Researcher: What is the starting design, and how does it sit on its target?

The target is an ELMO domain-containing protein from asterids, possibly just one domain of it: MDVSYDSTNSEHQAALRALWDSAFPGEELHDLISEQWKEMGWQGKDPSTDFRGGGFISLENLLYFSKNYPKSFQDLLLKREGNRSMWEYPFAVAGVNITFMLIQMLDLEAVKPQRLVGATFLKFLADNESAFDLLYCIAFKLMDHQWLSMRASYMDFNTVMKATRRQLEKELVLEDVKRLEDLPSYSLLIHY

The binder is a nanobody: QVQLQESGGGLVQAGGSLRLSCAASGTTVSDNAMGWYRQAPGKERELVASINIDGDTLYADSVKGRFTISRDNAKNTVYLQMNSLKPEDTAVYYCAVGRGGSYLPEFAAQYWGQGTQVTVSS

Predicted starting complex, target first:
Amino acid sequence: MDVSYDSTNSEHQAALRALWDSAFPGEELHDLISEQWKEMGWQGKDPSTDFRGGGFISLENLLYFSKNYPKSFQDLLLKREGNRSMWEYPFAVAGVNITFMLIQMLDLEAVKPQRLVGATFLKFLADNESAFDLLYCIAFKLMDHQWLSMRASYMDFNTVMKATRRQLEKELVLEDVKRLEDLPSYSLLIHY
Amino acid sequence: QVQLQESGGGLVQAGGSLRLSCAASGTTVSDNAMGWYRQAPGKERELVASINIDGDTLYADSVKGRFTISRDNAKNTVYLQMNSLKPEDTAVYYCAVGRGGSYLPEFAAQYWGQGTQVTVSS
Repeated sequence: MDVSYDSTNSEHQAALRALWDSAFPGEELHDLISEQWKEMGWQGKDPSTDFRGGGFISLENLLYFSKNYPKSFQDLLLKREGNRSMWEYPFAVAGVNITFMLIQMLDLEAVKPQRLVGATFLKFLADNESAFDLLYCIAFKLMDHQWLSMRASYMDFNTVMKATRRQLEKELVLEDVKRLEDLPSYSLLIHY
Repeated sequence: QVQLQESGGGLVQAGGSLRLSCAASGTTVSDNAMGWYRQAPGKERELVASINIDGDTLYADSVKGRFTISRDNAKNTVYLQMNSLKPEDTAVYYCAVGRGGSYLPEFAAQYWGQGTQVTVSS
């Protein structure tokens, strides 16, 4: 959870390039520092600055999403669904913020979870090593769903993120949820 | 040991101006997204303004055109210039630093200052 992106690490460089390639198949990224990244919703030329401070996991979350749920990933990236306002959230910034929202919600920086949702998640992680990545994909789809239902604009971003967290907390403690695929919001990821 | 120290708050008449300062130590304001939040009594804390490492700024609609965020890299300080103040601007104002270079949603804020009170009388 605390791994930072290291620009001198060839594996980190390859992971960042793989993110571009999965997002824009057939479009060549000219350099790892490039204006092209703004097409994905990054706010600068160097996405690595958003993976500092233990944020490398967010790059892994995005890669998992693009690989395992490519249709949903592309629909979020390209904003194909729903009535969209003129003032949309940037895809990549939302992606990084969902990672940190989940880390806070699950209390993953603590030695021992102090909350039921964190304890419940650890049970899911014991049975599925990709549990955090799967929850990430569900959370991203839920955030977008709530964005549309709230008719949100750019300045509503924090309000939508808080609503997303509250909904996930409610779903995670439902009696009939025994694994992440049982979450009501899982259907948003697979029934596009 | 990142520390953020806000100053510049106080009592001001409606229509007046204040400039808030946030002096940072243990981190570099030019290397991180920086932001100002405020919290009025009985309300949730809300983003007021942010500035990313490229200098791009974001403002809440309620302050757009009246408030300006800026930074002085030599002094390692972030400012919030508040003009045309209204009683609705009364709140404790907090400086925050993110863990990355993008604008500063609440979940990405890593460190917070202690806050400075701004009171706008009618």

Modeller: It has no reliably predicted position on the target. All structures and binding effects here are computed, not measured. Residues are numbered sequentially along each chain, not by an antibody scheme.

Researcher: In the binder's CDR3 loop, is arginine 99 to glycine with tyrosine 103 to phenylalanine favourable for binding?

Modeller: No, predicted to be unfavourable. The edits remove a charge and a hydroxyl, but neither design settles into a pose that could explain the result.

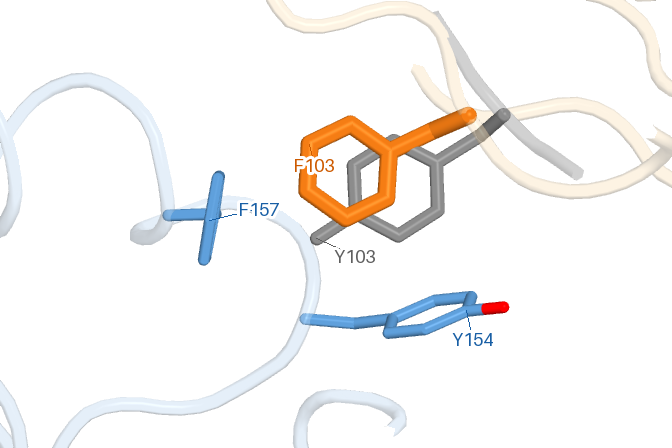
Tyrosine 103 to phenylalanine near target Tyr154 and Phe157, with the old binder overlaid on the new pose, the old side chain gray, the new orange and target residues blue. Dashes in these pictures mark polar contacts in a single prediction; the text counts only contacts that most of the models share.

Researcher: Is the binder improved by phenylalanine 107 to serine, also in CDR3?

Modeller: It appears not; predicted binding worsens. A large aromatic group becomes small and polar, with no dependable contacts to compare.

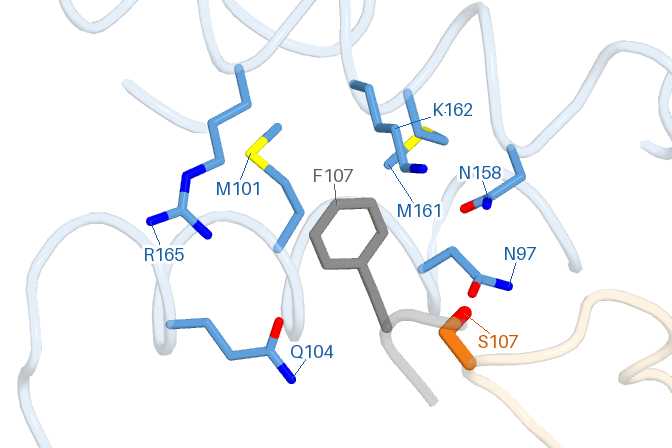
Phenylalanine 107 to serine near target Met101, Met161 and Arg165.

Researcher: Say we combine tyrosine 59 to valine in CDR2 with serine 102 to lysine in CDR3. Gain, loss or no real change?

Modeller: A predicted loss. The pose remains uncertain and the cause unclear, so we keep the starting design.

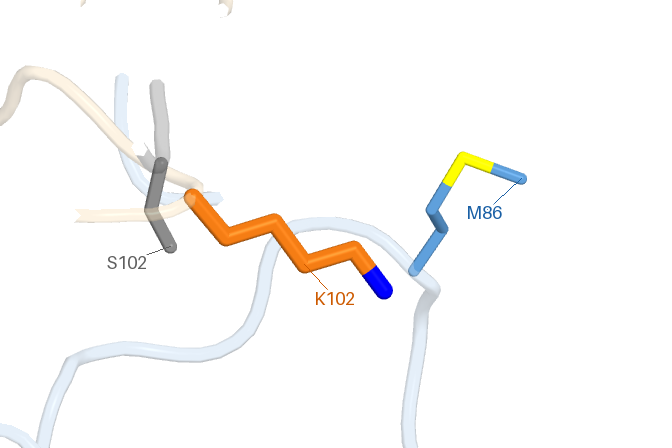
Serine 102 to lysine near target Met86, with the old binder overlaid on the new pose.

Researcher: Is tyrosine 103 to asparagine with proline 105 to serine, both in CDR3, favourable?

Modeller: Yes, strongly favourable in the prediction, and this mutant becomes the current lead. A defined pose emerges, in which binder Ser105 hydrogen bonds to target Asn97 and rests against Phe157 and Asn158, all helical residues. Binder Asn103 makes no consistent contact. Replacing proline may free the backbone while adding a hydroxyl, but the paired edits share the credit.

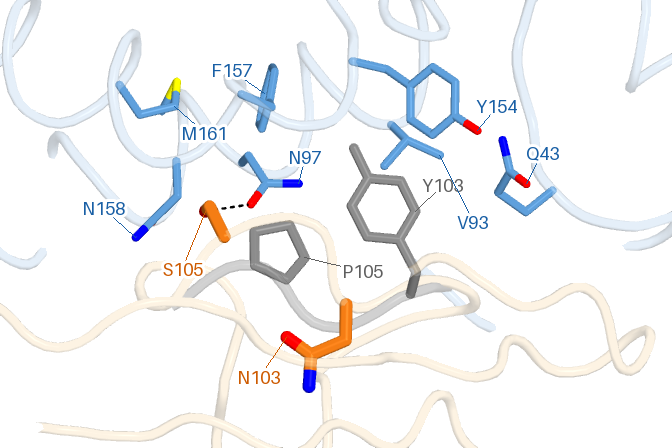
Proline 105 to serine and tyrosine 103 to asparagine near target Asn97, Tyr154, Phe157 and Asn158.

Researcher: Is the current lead improved by leucine 58 to asparagine in CDR2?

Modeller: It appears so; predicted binding improves, and the edit is carried forward. Asparagine touches target Tyr154 and Met155 just as leucine does, while binder Leu104 gains contact with Tyr154. The benefit may be indirect, through a better seating of CDR3.

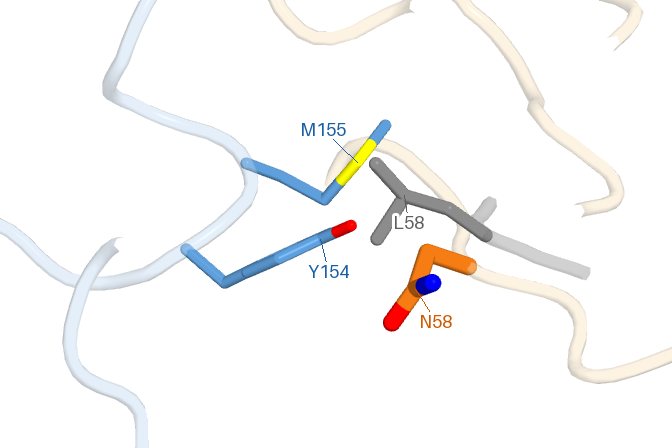
Leucine 58 to asparagine beside target Tyr154 and Met155.

Researcher: Say we make serine 102 to arginine and serine 105 to asparagine. Gain or loss?

Modeller: A large predicted loss, with no reliable pose left. In the current lead, Ser102 lies against target Val93, and Ser105 bonds to target Asn97. Larger side chains may not fit, though either edit could be responsible.

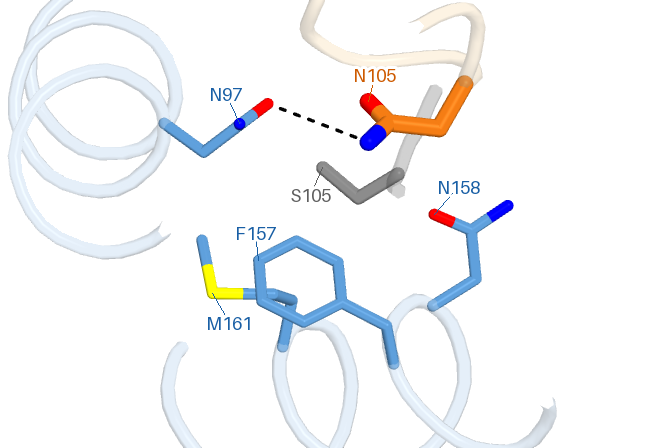
Serine 105 to asparagine near target Asn97, Phe157 and Asn158.

Researcher: Is aspartate 54 to arginine in CDR2, with leucine 104 to threonine in CDR3, favourable?

Modeller: No, predicted to be very unfavourable, and the pose becomes uncertain. Binder Asp54 forms a salt bridge with target Lys38, which arginine would repel. Binder Leu104 nestles among target Pro90, Val93, Tyr154 and Phe157, a hydrophobic patch that the smaller, polar threonine would fill less well. Either could hurt.

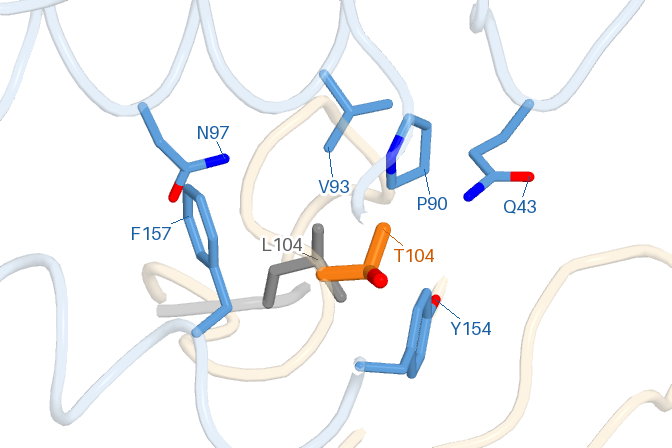
Leucine 104 to threonine near target Pro90, Val93, Tyr154 and Phe157, with the mutant overlaid on the earlier pose.

Researcher: Is the binder improved by leucine 104 to glycine with phenylalanine 107 to valine?

Modeller: It appears not; predicted binding worsens greatly, and no dependable pose remains. Glycine leaves nothing to fill the leucine's patch. Valine also removes the ring that lies against target Met101, Met161, Lys162 and Arg165, so both edits probably sacrifice packing.

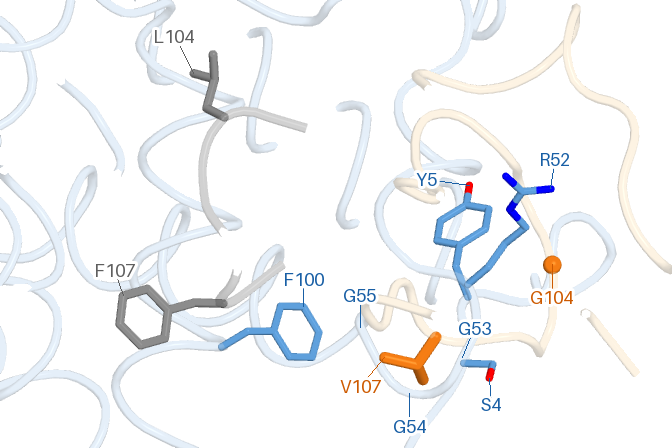
Phenylalanine 107 to valine and leucine 104 to glycine, with the mutant overlaid on the earlier pose and target Tyr5, Arg52 and Phe100 among the residues drawn.

Researcher: And phenylalanine 107 to valine alone: gain, loss or no real change?

Modeller: A large predicted loss. Valine touches target Asn97, Phe100 and Met101 but no longer reaches Met161, Lys162 or Arg165. Binder Glu106 also loses a hydrogen bond to target Asn158. This edit suffices to do harm, probably because valine is too short to span the site.

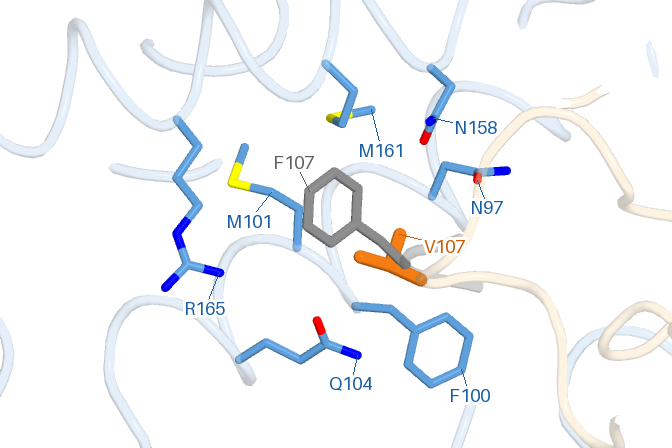
Phenylalanine 107 to valine near target Asn97, Phe100, Met101 and Met161.

Researcher: Is phenylalanine 107 to methionine favourable?

Modeller: No, strongly unfavourable in the prediction, with no settled pose. Methionine is long and hydrophobic, but flexible. The target's methionines and the aliphatic stems of its Lys162 and Arg165 seem to prefer a broad, rigid ring.

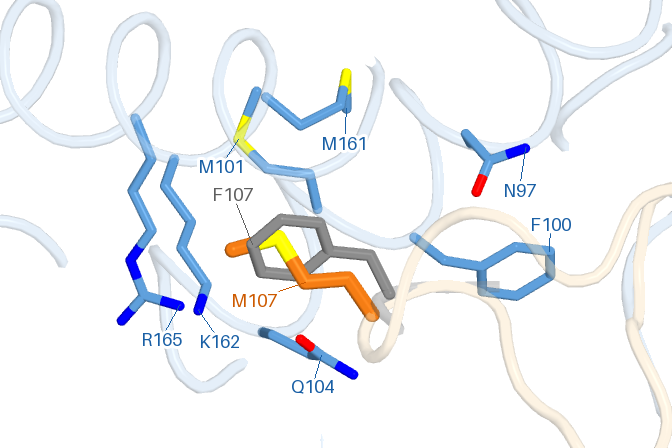
Phenylalanine 107 to methionine near target Met101, Met161, Lys162 and Arg165.

Researcher: Is the binder improved by glycine 100 to threonine in CDR3?

Modeller: It appears so; predicted binding improves, making this mutant the current lead. Glycine only grazes target Thr49, Asp50 and Arg52, whereas threonine fits against Asp50, Val93 and Val96, plausibly filling a gap with its branched side chain. Binder Arg99 gains a backbone-to-backbone hydrogen bond with target Arg52. In CDR2, Ile53 now touches target Gln43, and Asp54 trades its Lys38 salt bridge for a hydrogen bond to that glutamine.

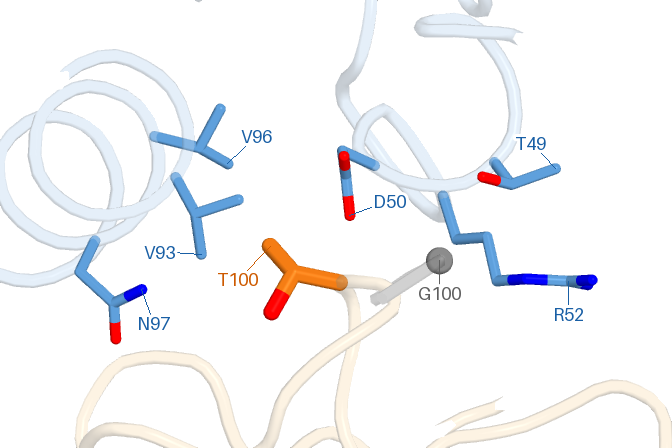
Glycine 100 to threonine near target Asp50, Val93 and Val96.

Researcher: Say we make aspartate 54 to tyrosine. Gain or loss?

Modeller: A predicted loss. Tyrosine rests on target Gln43 and Gly44 without aspartate's hydrogen bond. Binder Ser102 keeps only packing in place of its own bond to Gln43, and the Ile53 contact and Arg99 backbone pairing disappear. Binder Phe107 gains packing with target Gln104, but that apparently cannot replace the polar network.

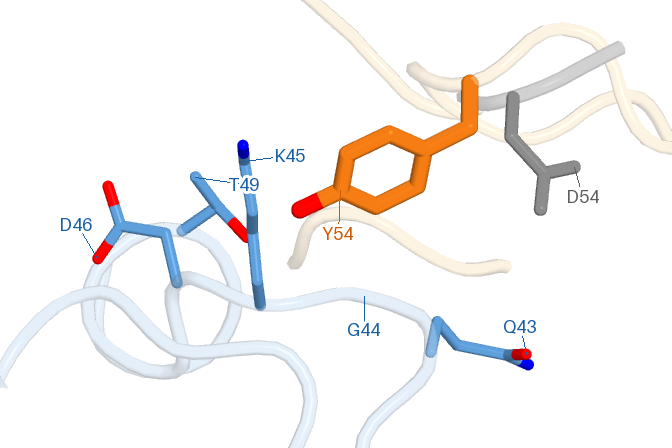
Aspartate 54 to tyrosine beside target Gln43 and Gly44.

Researcher: Is alanine 108 to tyrosine in CDR3 favourable?

Modeller: No, predicted to be very unfavourable, and the pose is no longer reliable. Alanine's methyl sits against target Asn97, where there is probably no room for a ring.

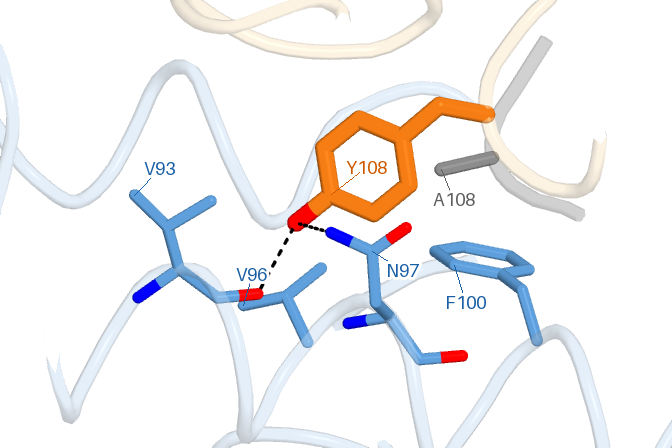
Alanine 108 to tyrosine near target Val96, Asn97 and Phe100.

Researcher: Is the binder improved by asparagine 52 to lysine in CDR2 with arginine 99 to leucine?

Modeller: It appears not; predicted binding worsens sharply, leaving no clear pose. Binder Asn52 touches target Gln43, which lysine might crowd. Binder Arg99 pairs backbones with target Arg52, bonds to the backbone of Gly53 and lies on Phe100. Leucine lacks its reach and side-chain donors, though this mutant cannot separate the two effects.

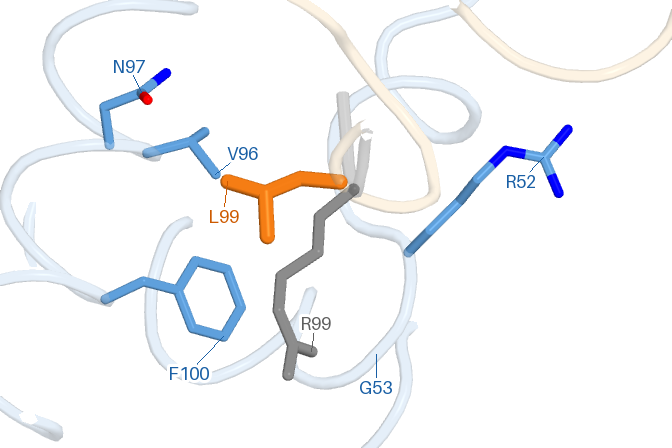
Arginine 99 to leucine near target Arg52, Gly53 and Phe100, with the mutant overlaid on the earlier pose.

Researcher: Say we make glycine 101 to valine in CDR3. Gain or loss?

Modeller: A large predicted loss. Valine keeps the backbone hydrogen bond to target Asp50 and adds packing against Asp50 and Gln43. However, binder Ile53 and Asp54 lose hold of Gln43, and Arg99 loses its backbone pairing. The added bulk seems to displace its neighbours.

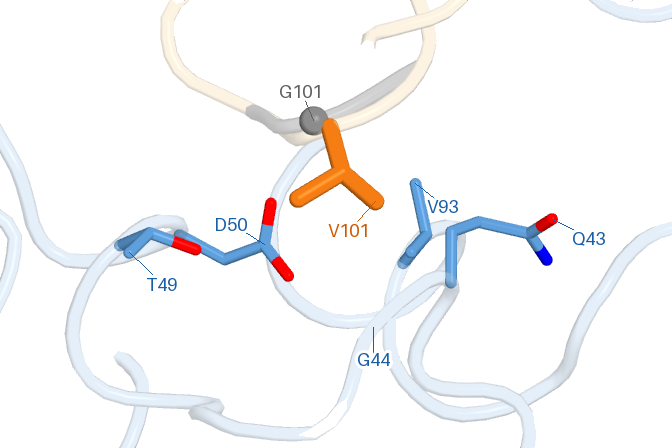
Glycine 101 to valine near target Gln43 and Asp50.

Researcher: Is asparagine 58 to aspartate with glutamate 106 to aspartate in CDR3 favourable?

Modeller: No, strongly unfavourable in the prediction. Binder Asp58 still touches target Tyr154 and Met155. Binder Asp106 keeps the hydrogen bonds to target Asn158 and the salt bridge with Lys162, but loses packing on Asn158. Binder Ser102 switches its bond from target Gln43 to Tyr154, and the Arg99 backbone pairing goes. A charge beside hydrophobic residues or the shorter reach may matter, but these modest shifts don't fully explain so large a drop.

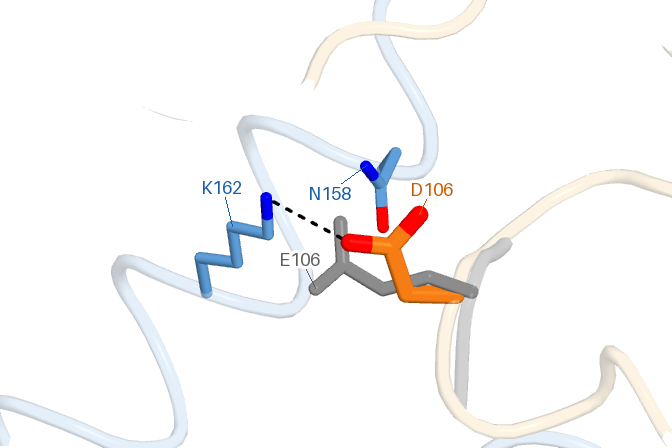
Glutamate 106 to aspartate beside target Asn158 and Lys162.

Researcher: Which design is best overall?

Modeller: The one carrying leucine 58 to asparagine, glycine 100 to threonine, tyrosine 103 to asparagine and proline 105 to serine. It has a confidently modelled interface and is predicted to bind far better than the start: QVQLQESGGGLVQAGGSLRLSCAASGTTVSDNAMGWYRQAPGKERELVASINIDGDTNYADSVKGRFTISRDNAKNTVYLQMNSLKPEDTAVYYCAVGRTGSNLSEFAAQYWGQGTQVTVSS

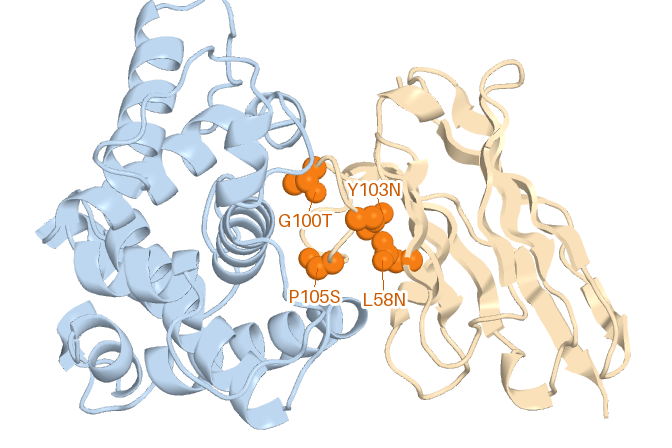
The whole final complex, with the target pale blue, the binder pale orange and side chains that differ from the start as orange spheres.

Researcher: What does this target want from a binder?

Modeller: The predictions favour an interface carried by CDR3. Against the target's helices, they favour an aromatic Phe107 by Met101 and Met161, and a compact Thr100 by Val93 and Val96. Designs that fare well also keep a hydrophobic Leu104 by target Tyr154 and Phe157, a small polar Ser105 by Asn97, and an acidic Glu106 reaching Asn158 and Lys162, although those positions only change in paired edits.

On the target's loops, the favoured arrangement has binder Arg99 bonding to the backbone of Arg52 and Gly53, and binder Asp54 and Ser102 bonding to Gln43. Asparagine beats leucine at binder position 58. The binder's unedited framework adds Glu44 salt bridges to target Lys162 and Arg166, and Leu47 against target Met155.

The predictions argue against bulk at binder positions 101 and 108, losing the ring at 107, and added packing that costs the hydrogen bonds around target Gln43 and Arg52.